Scientist: How does a small helical binder grip a surface where greasy leucines and aromatic rings lie among acidic and basic side chains? That is the problem posed by this site on the [ribosomal protein bS18]-alanine N-acetyltransferase from Halomonas.

Target: MITELRDNDVSALEALEACALSGVSTALLREALEADTACVMGNWQENQLIGYALLARLPYDAELQAIGVRPEQRGQGVGDRLLKAVLAVAARWQSERVLLEVRESNAAAIRLYQGAGFQQDGFRRNYYPAADGGAGQESALLMSRSV

Starting binder: MRFSREYIEKTVRFYALLYEYFFLRGDFNSPVTQYVLQRFIERMFEKFDAEFEGNEEYREVAEKLRDLLDRDLDRDIFIELFFLAGELIFVIIQ

Predicted starting complex, target first:
Amino acid sequence: MITELRDNDVSALEALEACALSGVSTALLREALEADTACVMGNWQENQLIGYALLARLPYDAELQAIGVRPEQRGQGVGDRLLKAVLAVAARWQSERVLLEVRESNAAAIRLYQGAGFQQDGFRRNYYPAADGGAGQESALLMSRSV
Amino acid sequence: MRFSREYIEKTVRFYALLYEYFFLRGDFNSPVTQYVLQRFIERMFEKFDAEFEGNEEYREVAEKLRDLLDRDLDRDIFIELFFLAGELIFVIIQ
Repeated sequence: MITELRDNDVSALEALEACALSGVSTALLREALEADTACVMGNWQENQLIGYALLARLPYDAELQAIGVRPEQRGQGVGDRLLKAVLAVAARWQSERVLLEVRESNAAAIRLYQGAGFQQDGFRRNYYPAADGGAGQESALLMSRSV
Repeated sequence: MRFSREYIEKTVRFYALLYEYFFLRGDFNSPVTQYVLQRFIERMFEKFDAEFEGNEEYREVAEKLRDLLDRDLDRDIFIELFFLAGELIFVIIQ
């Protein structure tokens, strides 16, 4: 079941991000739950929060800032359901596009986004620290989709 | 088409929101951040170029913006673009 998360969901959301490791801070998640310019969609299964997505409202567009899925629930369509939910939010906001950035090496996320109709619009070399914690850096892809 | 006071006020509010988004985030190299600034500037051109065609101050600032938009963006060029966009808004609201 997909619902919009509220202030009283903060503990469940923080517990989920602790294992999903989508890359956003606890402070950002708390701010998003209270902000008029953000929406956090949650997927519930048997009263457990198993996934979330954070959408931020921008002047003309929206930004998907995070998508996190409990590891044992990955590969079961949770991400796809969350993307459909945030695209519906973007449509209600009358956003023109949804934008996101993703590590070039994150093949699973890129496949998820492409399956939902996102396309690559650009890249930024040496944007992320190396995923393995090494000395190098990694490119970011800019992906977007029309709403 | 004539621009209402409401549209000009919306543009000012968007500039303020972008200031918070860009400077609280602090990441001027993000591809999303650069895309968002570029779209804001291009939208201003779409809405105001015709109305301000004869305004020399508008044309001078818009020309500087177009020159910078043609270059590879780095942190310094991004910041210059953002403040020139503010200068253009200042001309528009006079």

Colleague: The structures and binding effects here are computed, not measured, and could be mistaken.

Scientist: The first swaps are N29E and R43K. Loop residue N29 hydrogen-bonds to target R124, while R43, in helix 2, lies against target Y60 and salt-bridges to E96. True or false: the predictions favor this pair over the start.

Colleague: True, and it becomes the current lead. K43 keeps both contacts, as suits another long, positive side chain, while E29 finds no steady partner. The contacts don't explain the gain.

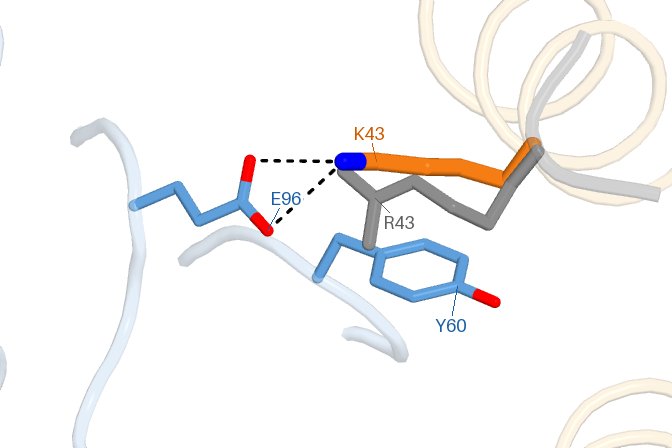
R43K beside target Y60 and E96, with the old side chain gray, the new one orange and target residues blue. Only one of the repeated predictions is pictured each time, with dashes for its possible hydrogen bonds; the text counts only contacts that most of the models share.

Scientist: L18, in helix 1, rests on target P59, and K43 meets Y60 and E96. With L18V and K43I, is the predicted binder stronger or weaker?

Colleague: Much weaker, with no reliable bound arrangement. Valine shortens the reach toward P59 and isoleucine cannot pair with an acid, so either could contribute.

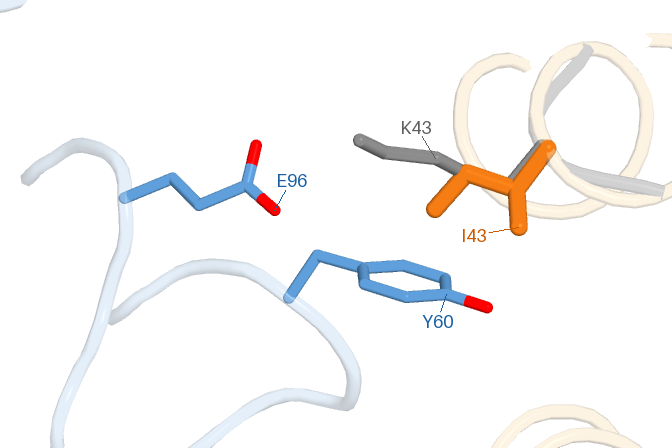
K43I overlaid on the earlier pose, with target Y60 and E96.

Scientist: L17 also rests on target P59. Does L17I, with K43L at the Y60 and E96 contact, sacrifice predicted strength?

Colleague: Yes. I17 only grazes P59, and L43 keeps Y60 but loses the salt bridge. A hydrocarbon chain apparently does just half of lysine's job.

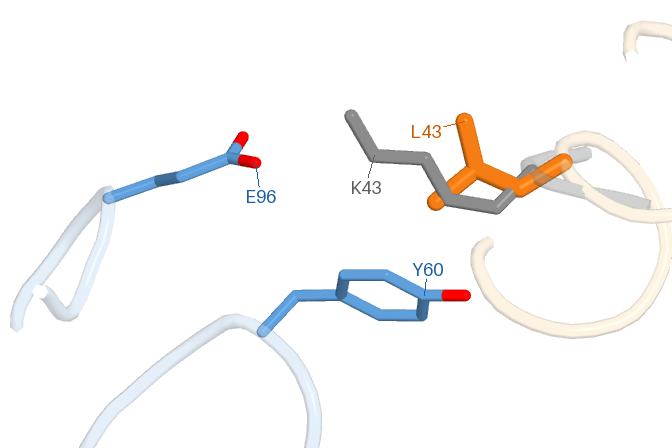
K43L with target Y60 and E96.

Scientist: In helix 2, P31 sits against target E101 and A140, and V36 brushes L58 and L99. True or false: P31I with V36Y should favor binding.

Colleague: False; predicted binding falls sharply, and no convincing complex emerges. Proline suits the start of a helix and tyrosine needs room, so both swaps are suspects.

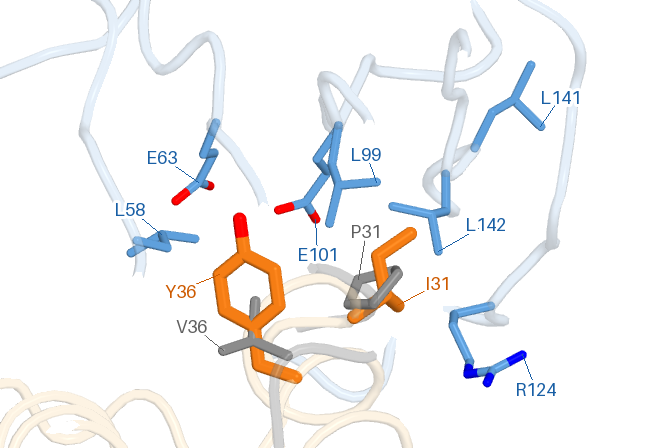
P31I and V36Y with target L58, L99, E101 and L142.

Scientist: Now F14I, E29S, S30K and Y35I. F14 covers target P59 and Y60, E29 is free, S30 hydrogen-bonds to E101, and Y35 covers L99 and L142. Stronger or weaker?

Colleague: Far weaker in the model. I14 keeps its partners, S29 skims target R124 and Y127, and K30 gains a salt bridge to E63. But I35 loses L99, and binder R39 ends up near target R97. Lost packing and charge repulsion may outweigh the new bridge.

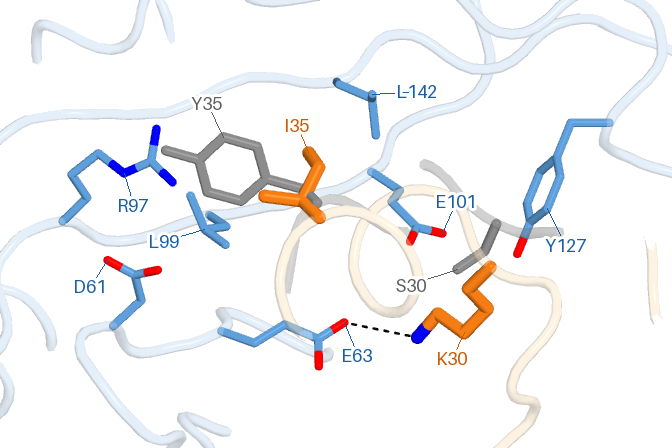
Y35I and S30K with target E63, L99, E101 and L142.

Scientist: L24 lightly touches target E31, and G54 has no steady target contact. Do L24K and G54L cost strength?

Colleague: No, predicted strength improves, and this becomes the current lead. K24 salt-bridges to target E31, a natural match for lysine. L54 stays off the target but might steady helix 2, since leucine favors helices more than glycine does. Neither swap can claim the credit alone.

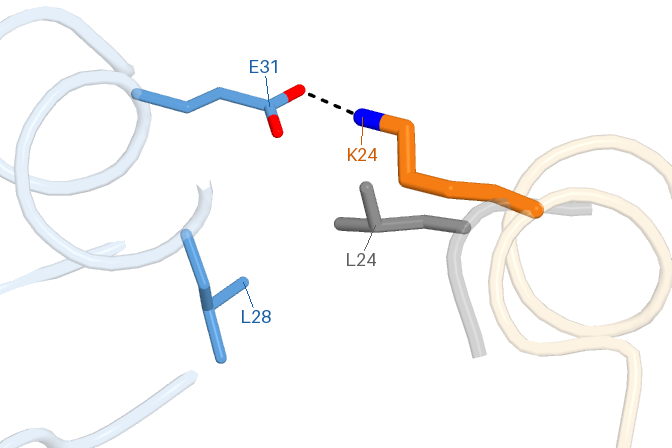
L24K with target L28 and E31.

Scientist: Back to L18 on target P59 and K43 on Y60 and E96. True or false: L18T with K43H would favor binding.

Colleague: False; the predicted loss is large. T18 hardly reaches P59. H43 keeps Y60 and hydrogen-bonds to E96, but mostly neutral histidine is probably a poor substitute for a full charge.

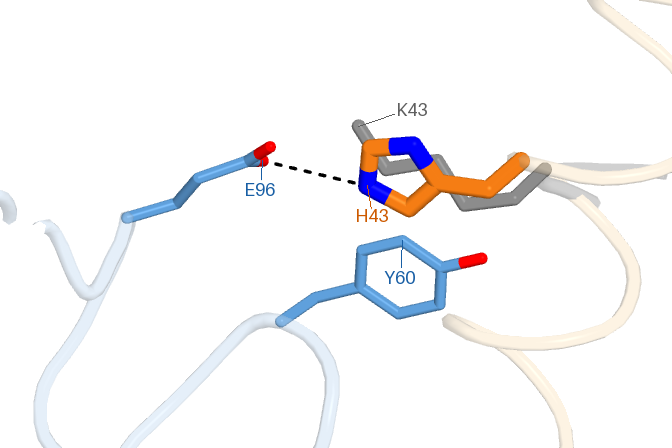
K43H with target Y60 and E96.

Scientist: In the current lead, E29 salt-bridges to target R124, and V36 still brushes L58 and L99. Would E29D with V36Y be stronger or weaker?

Colleague: Much weaker, by prediction. D29 keeps the bridge, and Y36 touches target L58, P59, D61 and L99, even hydrogen-bonding to the P59 backbone. Yet binder R39 now presses on target R97. The ring may crowd the interface, which would also fit the earlier V36Y round.

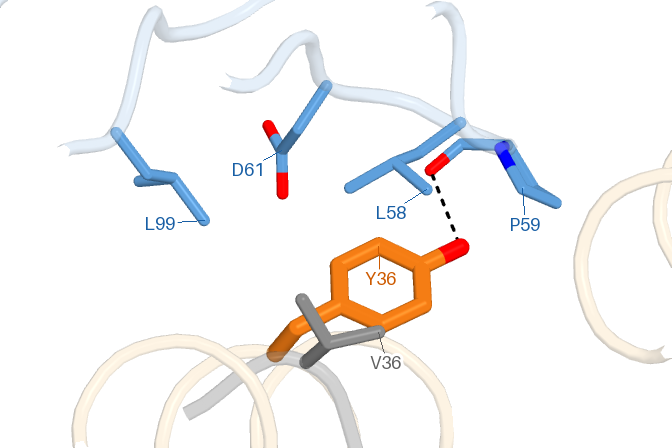
V36Y with target L58, P59, D61 and L99.

Scientist: S30 hydrogen-bonds to target E101 and leans on Y127, while Y35 covers L99 and L142. Do S30H and Y35Q give up strength?

Colleague: Yes, the model says so. H30 touches both partners without the hydrogen bond, Q35 loses L99, and binder R39 again nears target R97. Tyrosine's broad ring seems better at spanning two leucines.

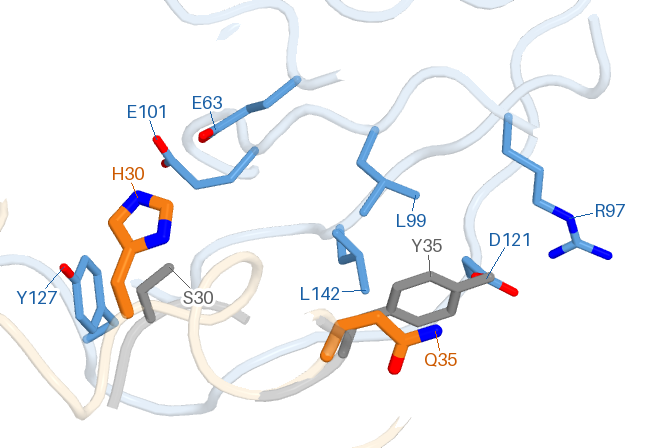
Y35Q and S30H with target L99, E101, Y127 and L142.

Scientist: Next come Y21N, S30R, P31Y and K43H. Y21 rests on target L58 and hydrogen-bonds to E63, S30 bonds to E101, P31 meets R124, Y127 and A140, and K43 pairs with E96. True or false: these favor binding.

Colleague: False; predicted binding drops steeply and the binder shifts. R30 bridges to target E63 and E101, and Y31 reaches L142. However, N21 loses its contacts, H43 loses E96, and binder K24, R25 and D27 each lose a polar link. The bulkier residues may displace an existing network.

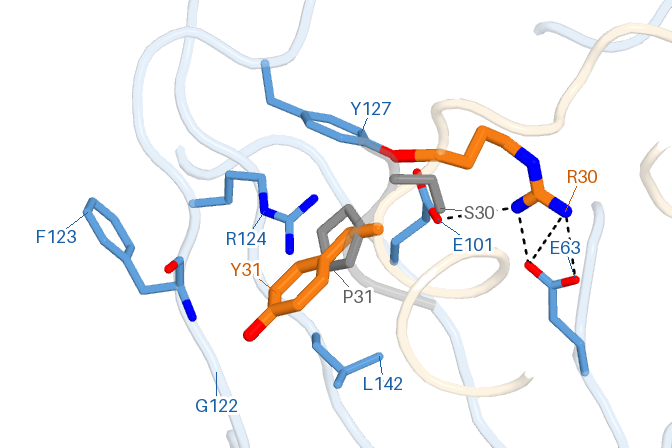
P31Y and S30R with target E63, E101, R124 and Y127.

Scientist: Consider F14R, V36A, A50E and E80R. F14 covers target P59 and Y60, V36 grazes L58 and L99, and the other two lack steady target contacts. Stronger or weaker?

Colleague: Stronger in the prediction, making this the current lead. R14 keeps both partners and adds a hydrogen bond to the P59 backbone. A36 settles against target L58, and binder L17 gains packing on L58 and P59. Alanine may let the surfaces sit closer. E50 and R80 stay off the target, and no swap's share is isolated.

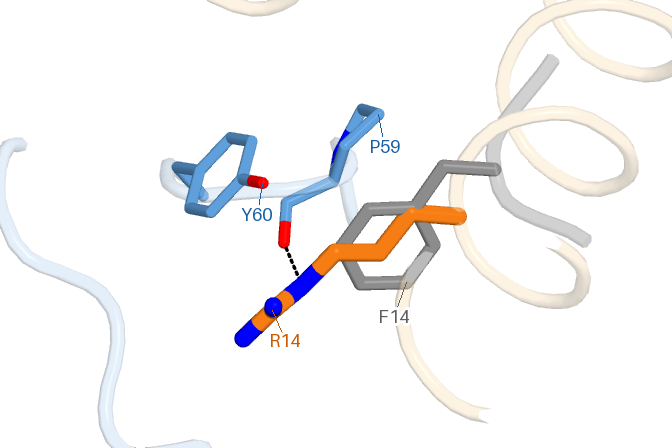
F14R with target P59 and Y60.

Scientist: Do S30G, Y35D, R39K and F40Y sacrifice strength? S30 bonds to target E101, Y35 covers L99 and L142, R39 bridges to D61 and E96, and F40 skims P59 and Y60.

Colleague: Yes, a great deal in the prediction, which finds no dependable pose. Glycine removes a hydroxyl and aspartate would put charge against leucines, both plausible causes.

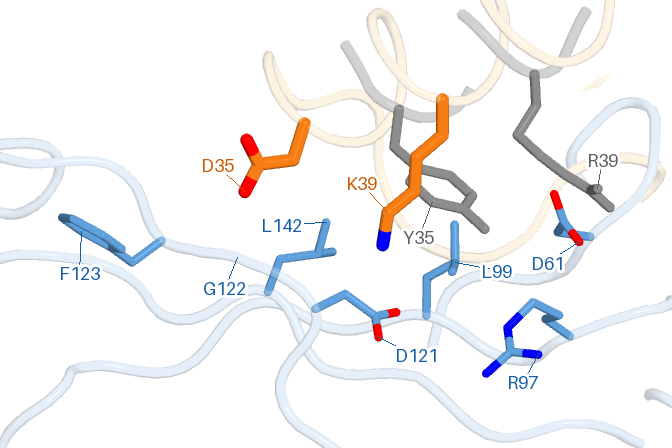
Y35D and R39K overlaid on the earlier pose, with target D61, R97, L99 and L142.

Scientist: Take L17I, K24Q, P31W and K43R. L17 now lies against target T37, R57, L58 and P59, and K24 only grazes A35 and T37. P31 meets E101, R124, Y127 and L142, and K43 meets Y60 and E96. True or false: binding would benefit.

Colleague: False; it is predicted to suffer. R43 keeps both partners, I17 loses T37, and Q24 has no steady contact. W31 reaches target L99 and D121, but binder D27 and S30 lose their hydrogen bonds, perhaps because the big ring disturbs their loop.

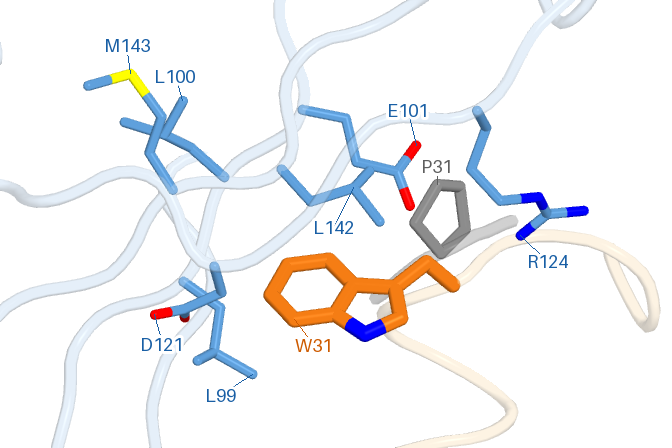
P31W with target L99, E101, D121 and L142.

Scientist: L18 rests on target P59, and Q34 just brushes R124. Stronger or weaker with L18I and Q34N?

Colleague: Far weaker, as modelled. I18 still touches P59 and N34 loses only a marginal contact, so the contacts explain little. Valine, threonine and isoleucine all branch next to the backbone, which may suit this helical position badly, though none appears alone.

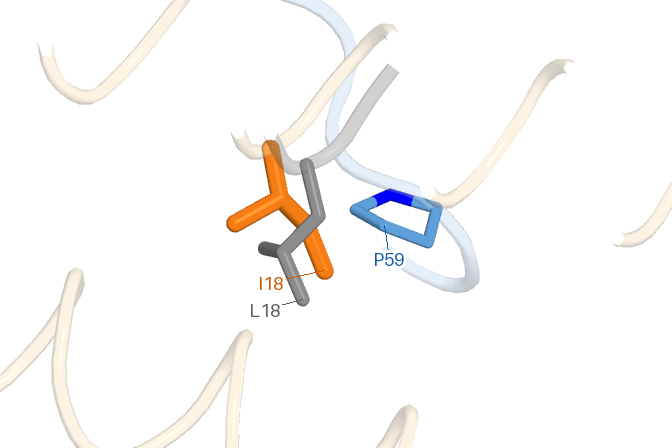
L18I with target P59.

Scientist: Y7 skims target Y60, and R25 salt-bridges to both E63 and E101. Do Y7D and R25N cost strength?

Colleague: Yes, predicted strength falls. D7 has no steady contact, and N25 hydrogen-bonds to target Q65 instead. A short neutral amide probably cannot replace a charge shared between two acids.

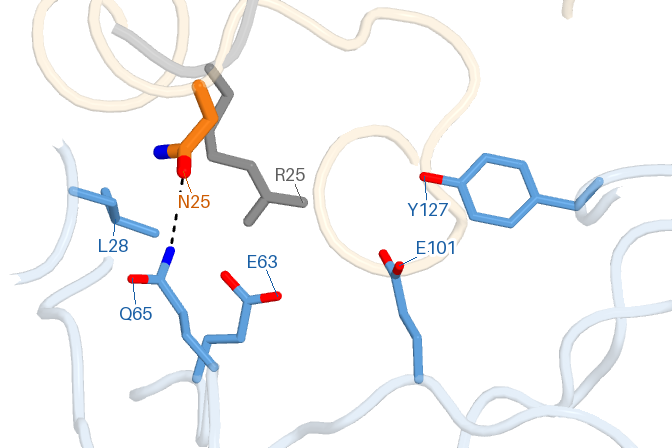
R25N with target E63, Q65 and E101.

Scientist: Now P31I, Y35Q, K43W and L73I. P31 nestles among target E101, R124, Y127 and L142, Y35 covers L99 and L142, K43 meets Y60 and E96, and L73 is off the target. True or false: these favor binding.

Colleague: False; the prediction is far poorer, with no trustworthy complex. Three interface positions change together, so the cause cannot be pinned down.

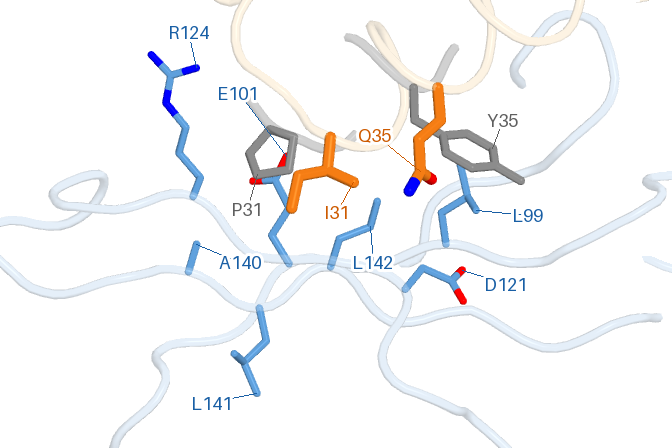
P31I and Y35Q overlaid on the earlier pose, with target L99, E101, R124 and L142.

Scientist: Which design comes out best, and what does this target want?

Colleague: The one carrying F14R, L24K, N29E, V36A, R43K, A50E, G54L and E80R. Its interface is confidently modelled, and it is predicted to bind far better than the start.

Final binder: MRFSREYIEKTVRRYALLYEYFFKRGDFESPVTQYALQRFIEKMFEKFDEEFELNEEYREVAEKLRDLLDRDLDRDIFIRLFFLAGELIFVIIQ

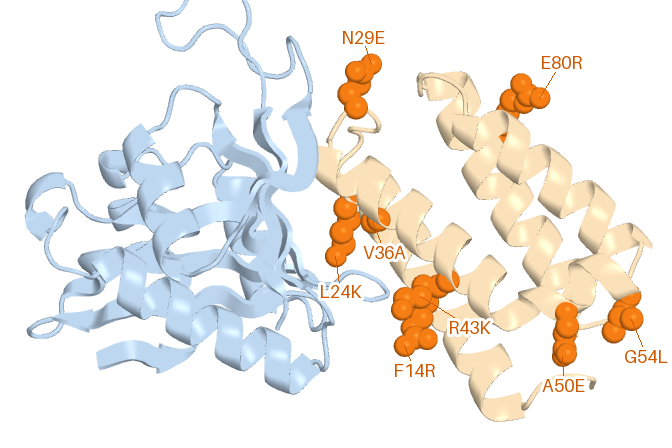
The final complex, with the target pale blue, the binder pale orange and side chains that differ from the start as orange spheres.

Colleague: Swaps always come in groups, so each preference is an inference. Around target L58, P59 and Y60, the predictions favor leucines at binder positions 17 and 18, tyrosine at 21, a small residue at 36 and arginine at 14, which packs and hydrogen-bonds. Binder V32 and Y35 supply nonpolar cover for target L99, with Y35 also reaching L142.

They favor long positive side chains facing the target's acids: R25 for E63 and E101, R39 for D61 and E96, and K43 for E96. Binder D27 and E29 offer acidic partners to target Y127 and R124, while compact S30 and P31 fit beside E101.

They disfavor bulk at binder positions 30, 31 and 36, branching near the backbone at 17 and 18, losing the ring at 35 or the charge at 25 or 43, and poses that bring binder R39 close to target R97.